Student: An arginine on one of the target's helices draws in acidic, aromatic and backbone groups from the starting nanobody. The target is a type II toxin-antitoxin system HicB family antitoxin from Chitinophagaceae, with this sequence: MKKKPLIVVVEASSTGFGTWSEDLPGITGYAKTIPEAKKDFADALQAVLDVNAEEGTPDPALNDGNFEYIYKYDLPSIFAHFGMLDVTNFAKRIGLNASLLRQYKAGLAIASERQKKRIEKGLHDLGQELLNVRL

The nanobody starts as: QVQLQESGGGLVQAGGSLRLSCAASGTSVSTNASGWYRQAPGKEREFVAAINILGSTDYADSVKGRFTISRDNAKNTVYLQMNSLKPEDTAVYYCAVSEKHFGGGRYTFYWGQGTQVTVSS

Predicted starting complex, target first:
């Protein structure tokens, strides 16, 4: 059975992080940390697969759990995950106003799709530079 | 119905301190992001400070080290402690709350009516 892409959204809340997918309604994860929230989502999916197998009622929409997870973060959760990034310096790097970026990080402003793509490109460019570092 | 009521503004000498309060009703400051903004005459409203949904604080560079945002979840109130005030801090200060609708990535934003802070030299 072929691996199927599954978009899993990571969202910040006051007590941790939630994970969910529009393609698998009713399967959610929740934990205090992002890695644990991702695991909790996978565990919830596995629990449904186990019940279906025991009852002899497989659900083809679950693709036997054979997914390639693609994580999509809201901006508060991605900046919590990369909390070592200096906001002022990152904003300068990508040509964004630092106060606006702080508002995106706080969840006090919503970035447009264009601004999200600019931030994403900045993260990807930084990632390439990190891969090329030699010591 | 969400209401945000600021208080604690006034006239203060340069170098002085003020504490602003924002009492919220109809929304929870413990589960939502909160912030302070300010608007001086003839200027655009600018970001001052935030507590994000995770409880972490952040500040505009111009106020860092002088201002402290906090909240009291039992009183459903957000505070801004303003120390070492400068004439440049003169503005109307607004409380804001970003109410997150979990599971859909949607937010509703609420604003207070503002409280005047005037710092004389």
């Amino acid at each position: 059975m072929k691996k199927k892409p599954l978009i899993v959204v990571v969202e910040a809340s006051s007590t941790g992080f939630g994970t969910w997918s529009e393609d698998l309604p009713g399967i959610t994860g929740y934990a205090k940390t992002i890695p644990e929230a991702k695991k909790d989502f996978a565990d919830a999916l596995q629990a449904v697969l186990d019940v279906n197998a025991e009852e002899g009622t497989p659900d083809p929409a679950l693709n036997d759990g054979n997914f390639e997870y693609i994580y999509k973060y809201d901006l508060p959760s991605i900046f919590a995950h990369f909390g070592m990034l200096d906001v002022t310096n990152f904003a300068k790097r990508i040509g964004l106003n630092a106060s606006l970026l702080r508002q995106y990080k706080a969840g006090l402003a919503i970035a447009s799709e264009r601004q999200k793509k600019r931030i994403e490109k900045g993260l990807h460019d930084l990632g390439q530079e990190l891969l090329n570092v030699r010591l | 119905q969400v209401q945000l009521q600021e208080s604690g503004g006034g006239l203060v000498q340069a170098g002085g301190s003020l504490r602003l309060s924002c009492a919220a009703s109809g929304t929870s400051v413990s589960t939502n992001a909160s912030g302070w903004y300010r608007q001086a005459p003839g200027k655009e409203r600018e970001f001052v400070a935030a507590i994000n949904i995770l409880g972490s604080t952040d500040y505009a560079d111009s106020v860092k080290g002088r201002f402290t945002i906090s909240r009291d979840n039992a009183k459903n109130t957000v505070y801004l402690q303003m120390n070492s005030l400068k004439p440049e801090d003169t503005a109307v200060y607004y409380c804001a709350v970003s109410e997150k609708h979990f599971g859909g990535g949607r937010y509703t934003f609420y604003w207070g009516q503002g409280t005047q802070v005037t710092v004389s030299s």

How do they meet?

Tutor: All structures and binding changes here are computed, and none is confirmed by measurement. Numbering runs sequentially along each chain, without an antibody scheme. That arginine, target R102, forms salt bridges with binder D58 and D61, lies against binder F47 and hydrogen bonds to the backbone of binder Y59. The binder's CDR2 loop also reaches target A12, S13 and F17, while CDR3 engages target E11 and the loop from G107 to I110.

Student: With that design as the incumbent, what do binder edits G35Y and N52H do?

Tutor: This candidate is expected to be a much weaker binder. In the incumbent, binder G35 grazes target L108 and binder N52 rests against target A106. The candidate has no reliable modelled pose, so its contacts are unknown. The added rings may crowd the interface, but their effects cannot be separated.

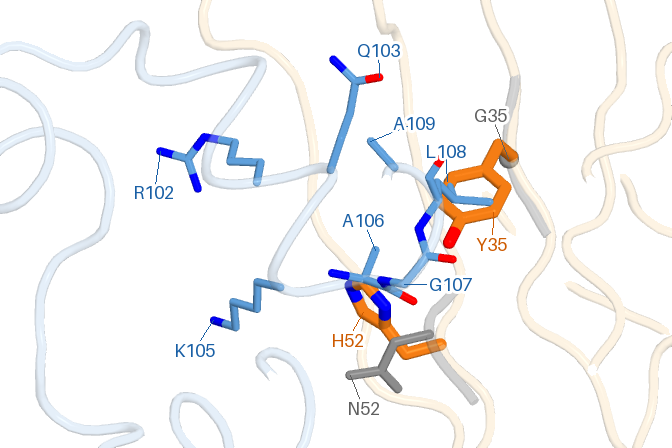
N52H and G35Y are overlaid on the incumbent's pose, with old side chains in gray, new ones in orange, and target residues, including A106 and L108, in blue. Here and below, any dashes link polar atoms that lie close in one sampled model; some don't hold up in repeat predictions, and the text doesn't count them.

Student: What about G35S with D58L?

Tutor: The pair is expected to reduce affinity sharply. Leucine cannot form the salt bridge that binder D58 makes with target R102, and serine adds a polar group near target L108. Losing the charge is a plausible cause, though there is no dependable pose to check.

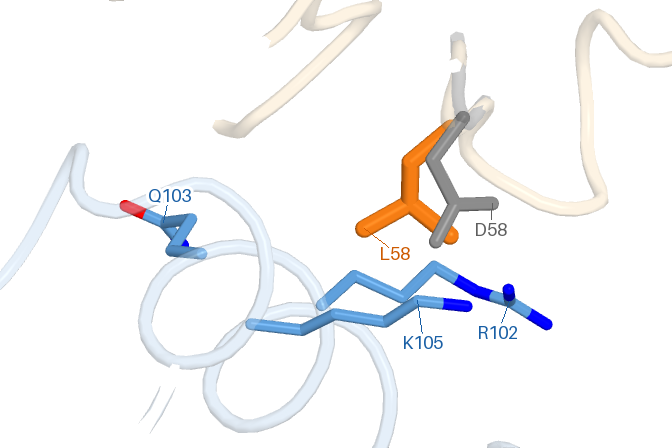
D58L is overlaid on the incumbent's pose beside target R102, Q103 and K105.

Student: And L54N with Y107L?

Tutor: A much weaker binder is expected. Binder L54 sits against target A12 and F17, a nonpolar patch that probably suits asparagine poorly, and binder Y107 leans on target I110. Where the replacements settle is uncertain, and either could be responsible.

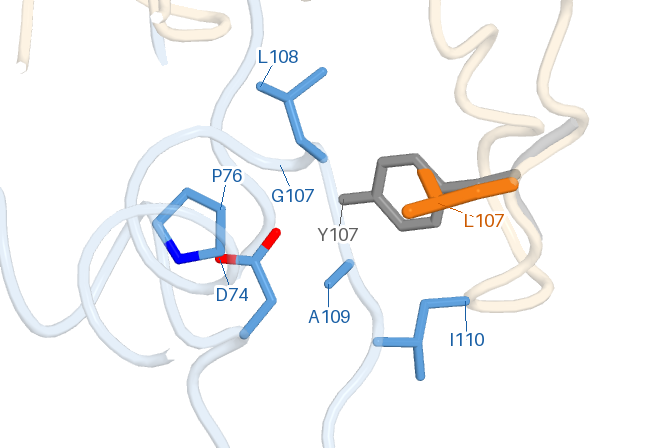
Y107L is shown with target P76, G107 and I110.

Student: What does I53T do alone?

Tutor: It is expected to reduce affinity. Binder I53 spans target A12, S13 and S14, whereas threonine reaches only S14. Its neighbours slip too: binder N52 leaves target A106 and binder L54 leaves target F17, although binder Y107 gains target G107. The smaller, more polar side chain seems to seat CDR2 less well.

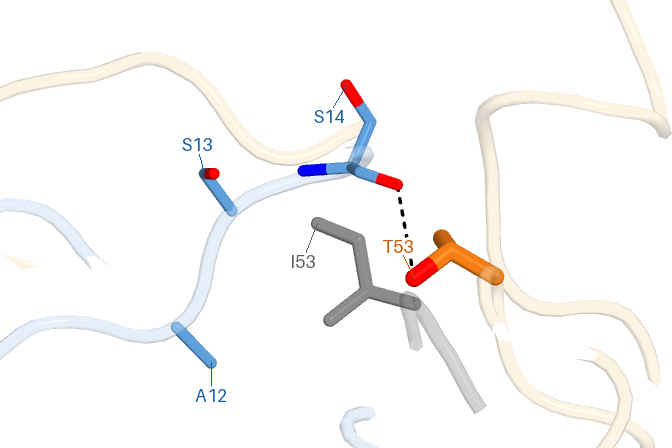
I53T appears beside target A12, S13 and S14.

Student: How do L54I and Y107F fare?

Tutor: Together they are expected to reduce affinity greatly. Binder position 54 trades target A12 and F17 for S14. Binder F107 lacks tyrosine's hydroxyl but keeps target I110 and adds G107. Isoleucine branches closer to the backbone than leucine and may fit the nonpolar patch badly, though that edit is not isolated.

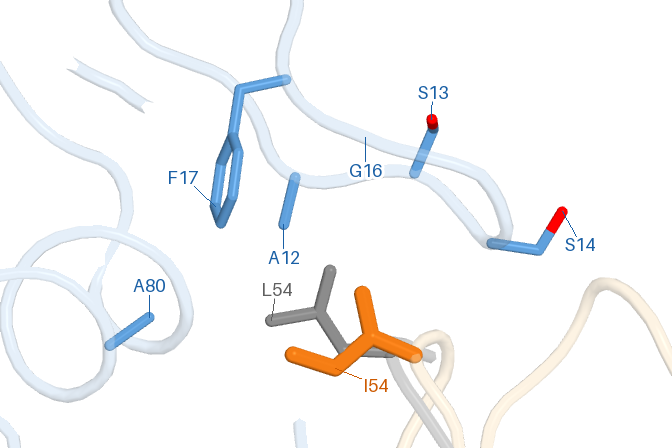
L54I is shown among target A12, S14 and F17.

Student: Suppose L54I comes with S34R instead?

Tutor: That candidate is expected to be a weaker binder. Binder position 34 only brushes target L108 as either residue. Binder I54 keeps target A12 but misses F17, and binder K100 loses its salt bridge to target E11. Both L54I candidates give up target F17, which suggests that leucine's shape matters.

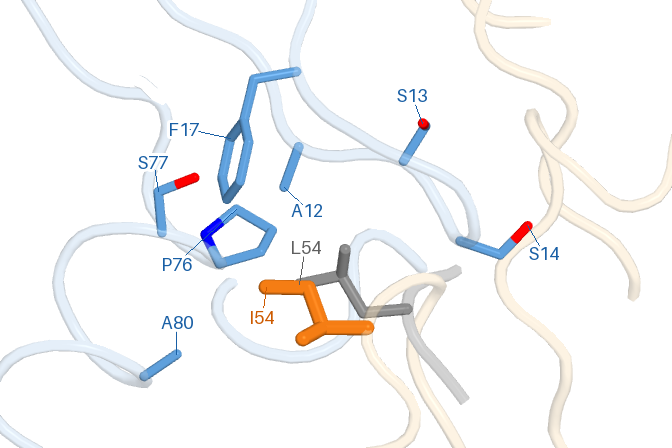
L54I appears with target A12, F17 and P76.

Student: What happens with G103D and Y107N?

Tutor: These edits are expected to reduce affinity. The backbone of binder G103 hydrogen bonds to target E11, while aspartate there holds no lasting contact, perhaps because the acids repel. Binder N107 still touches target I110, but losing the ring could also contribute.

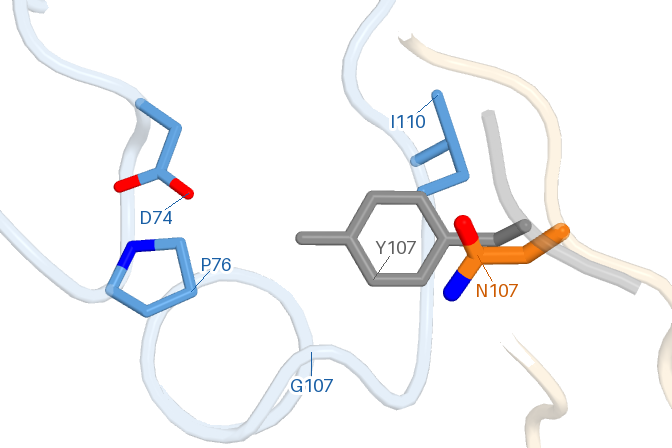
Y107N is shown near target G107 and I110.

Student: And N52G by itself?

Tutor: It is expected to enhance affinity, and this candidate becomes the incumbent. Glycine gives up most of the asparagine's contact with target A106, but the backbone of binder I53 now hydrogen bonds to that residue's backbone. Binder Y107 also gains target G107. Removing the side chain probably lets the main chains approach each other.

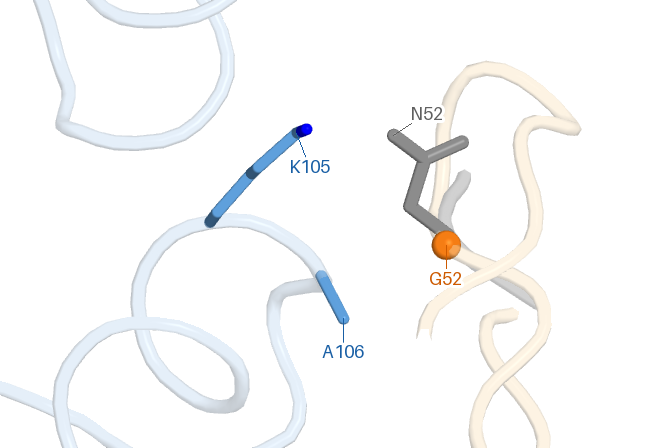
N52G appears beside target K105 and A106.

Student: With G52 carried forward, what do I53G and Y107L do?

Tutor: They are expected to give a far weaker binder. In the incumbent, binder I53 touches target A12, S13 and G107 alongside its backbone bond, and binder Y107 covers target G107 and I110. The candidate cannot be placed reliably. Adjacent glycines might loosen CDR2 while stripping away nonpolar surface, but the tyrosine is gone as well.

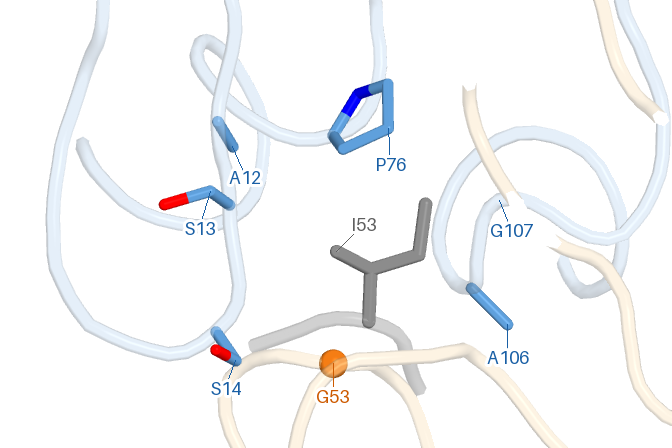
I53G is shown with target A12, S13, A106 and G107.

Student: What about D58P with F102I?

Tutor: This pair is expected to reduce affinity substantially. Binder P58 still touches target R102 but lacks aspartate's salt bridges to R102 and K105. Binder F102 lies against target E11, G18 and W20, whereas isoleucine finds no stable partner. The framework contacts shift toward target L108, and binder D61 loses its hydrogen bond to target T88. Either the lost charge or the lost ring could matter.

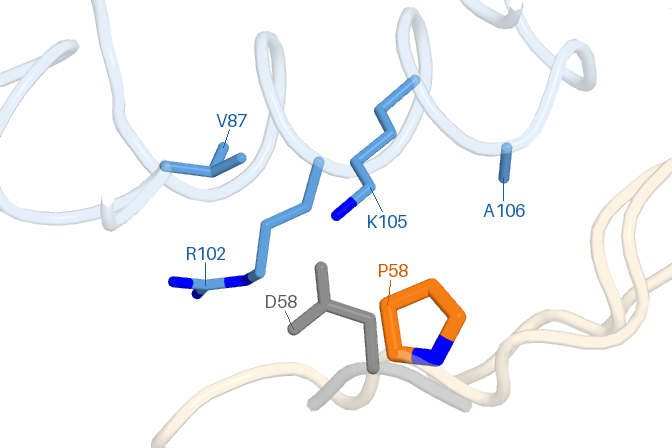
D58P appears near target R102 and K105.

Student: How about S34P and Y59K?

Tutor: The candidate is expected to be a much weaker binder. Binder S34 scarcely meets target L108, and binder Y59 bonds to target R102 through its backbone, which lysine could also do. Those contacts explain little, and no trustworthy new pose emerges. The edits might disturb the nanobody's own fold.

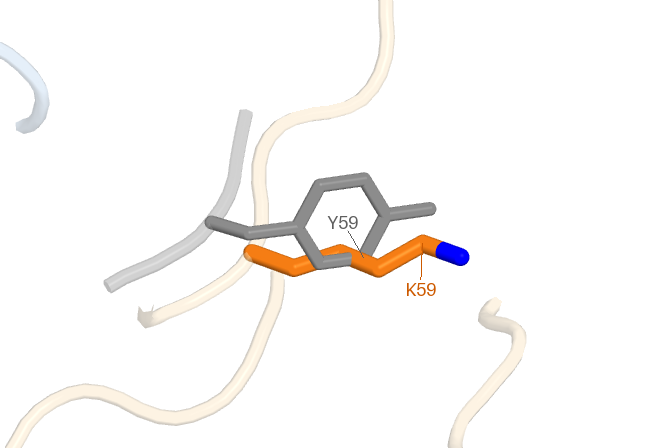
Y59K is shown with no target residue near enough to draw.

Student: What follows from I53L with G104L?

Tutor: A stronger binder is expected, so both edits join N52G in the incumbent. Binder L53 keeps target A12, S13 and the backbone bond to A106, while leaving G107. Binder G104 only skims target E11 and W20, but leucine reaches target V9, K72 and D74. Binder L54 also gains target P76. In exchange, binder K100 loses its salt bridge to target D74, and binder F102 leaves target E11 and G18. The newly covered surface plausibly outweighs those losses, though neither edit can take sole credit.

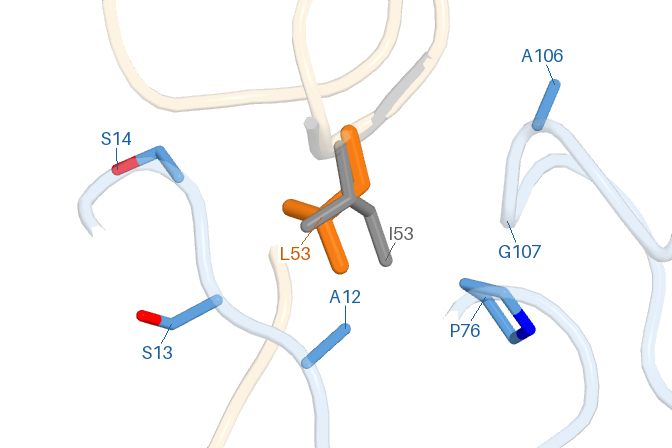
I53L appears with target A12, S13 and A106.

Student: From there, what do G103L and Y107L do?

Tutor: They are expected to reduce affinity markedly. Binder L103 keeps the backbone bond to target E11 and adds W20 and T28. However, binder F102 moves from target W20 to E11 and S13, and binder L104 loses target V9 and D74, even as binder K100 regains its bridge to D74. Binder L107 holds target I110 but drops G107. Added bulk may displace neighbours in CDR3, with the missing tyrosine another possible cost.

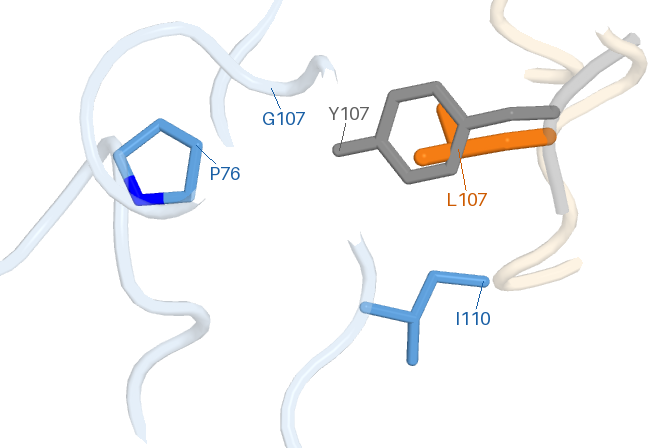
Y107L is shown beside target P76, G107 and I110.

Student: And S34G with G35R?

Tutor: That is expected to make a far weaker binder. Both original binder residues lie at the fringe of target L108, and the candidate's pose is unresolved. A long, charged arginine may fit poorly near that leucine. Every replacement of binder G35 so far fares badly, though always alongside another edit.

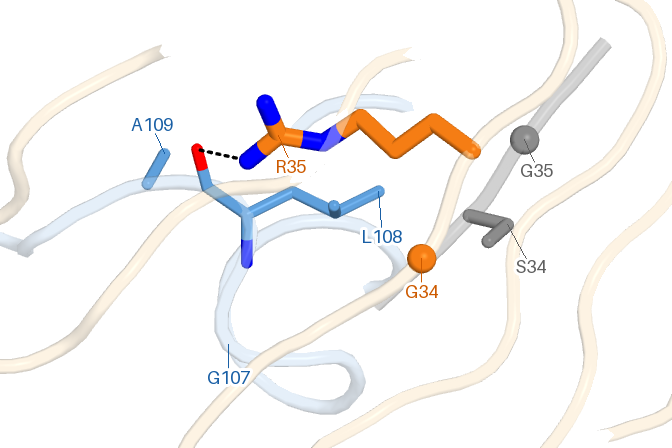
G35R and S34G appear near target G107, L108 and A109.

Student: What do G52M and L104Y give?

Tutor: They are expected to reduce affinity greatly. Binder M52 presses against target K105 and A106. Binder Y104 keeps leucine's partners, adds target W20, and hydrogen bonds to target K116 and, through its backbone, E11. Yet binder D58 loses its bridge to target K105, binder L54 leaves target P76, and binder F47 leaves target S99. Methionine may push CDR2 out of place, although tyrosine could share the blame. Added contacts need not mean a better fit.

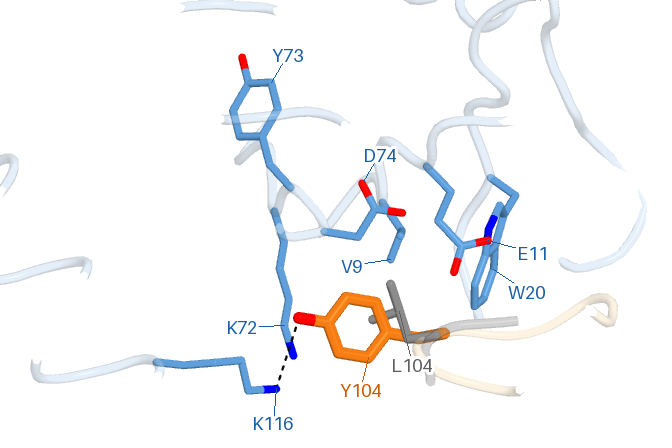
L104Y is shown among target V9, W20, K72, D74 and K116.

Student: How do G52A and F109Q compare?

Tutor: Affinity is expected to stay about the same, and the incumbent remains. Binder A52 rests on target A106. Binder F109 lies along target L108, A109 and I110, whereas glutamine hydrogen bonds to the backbone of L108. Binder A33, Y37 and F47 gain contacts on that target loop, while F47 leaves target S99 and R102 and binder D58 loses its bridge to target K105. The gains and losses may cancel.

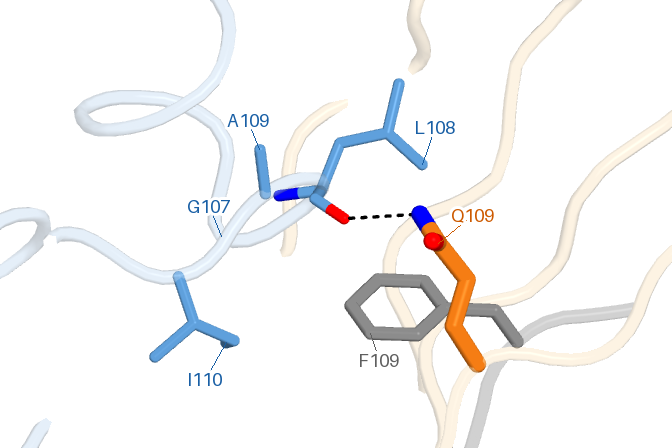
F109Q appears beside target L108, A109 and I110.

Student: What about L53I with Y107W?

Tutor: This candidate is expected to be a much weaker binder. Binder I53 keeps target S13 and the backbone bond but swaps A12 for P76. Binder W107 has the same partners as tyrosine. Elsewhere, binder F102 loses target W20, binder G103 its bond to target E11, and binder L104 target V9. The larger ring may distort CDR3, though the reversion could contribute.

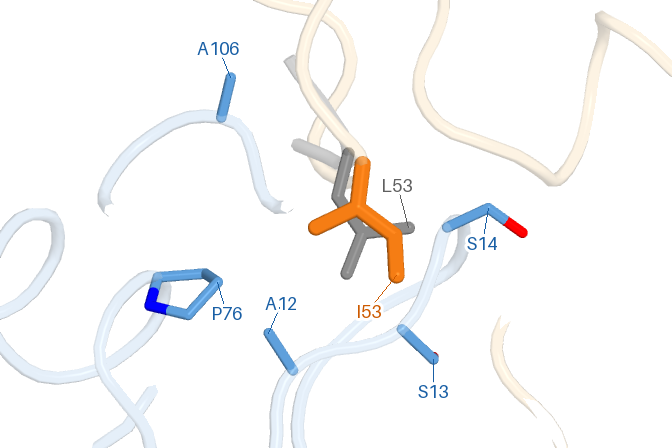
L53I is shown with target A12, S13, P76 and A106.

Student: Which design is best overall?

Tutor: The incumbent carrying N52G, I53L and G104L, which is expected to be a much stronger binder than the start and has a confidently modelled interface. Its sequence is: QVQLQESGGGLVQAGGSLRLSCAASGTSVSTNASGWYRQAPGKEREFVAAIGLLGSTDYADSVKGRFTISRDNAKNTVYLQMNSLKPEDTAVYYCAVSEKHFGLGRYTFYWGQGTQVTVSS

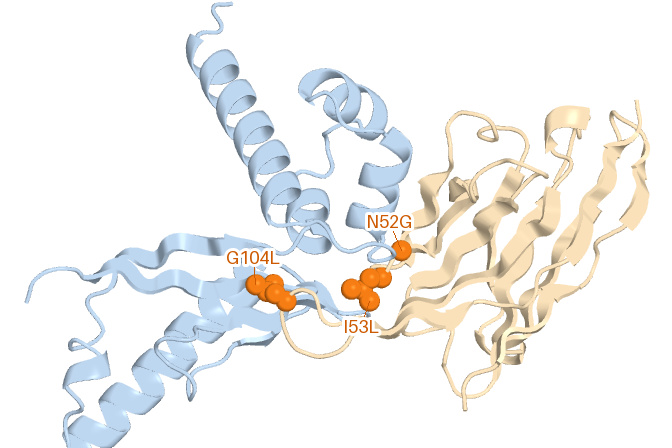
The whole final complex shows the target in pale blue and the binder in pale orange, with side chains that differ from the start as orange spheres.

Student: So what does this target want from a binder?

Tutor: The predictions favor acidic binder residues at 58 and 61 facing target R102, with binder Y37 and F47 against target Q103. In CDR2 they favor glycine at 52, or perhaps alanine, allowing a backbone bond from 53 to target A106. Next come a sizeable aliphatic residue at 53 and leucine at 54, covering target A12, S13 and F17.

In CDR3 they favor binder K100 and G103 at target E11, binder F102 on target W20, binder L104 near target V9, and binder Y107 over target I110. Binder position 109 appears to accept either phenylalanine or glutamine.

They disfavor bulk at binder positions 35, 52 and 103, small or polar residues at 53, loss of the acid at 58, and replacement of L54 or Y107. Only N52G and I53T appear as lone edits, so the other preferences are inferred from paired edits or modelled contacts.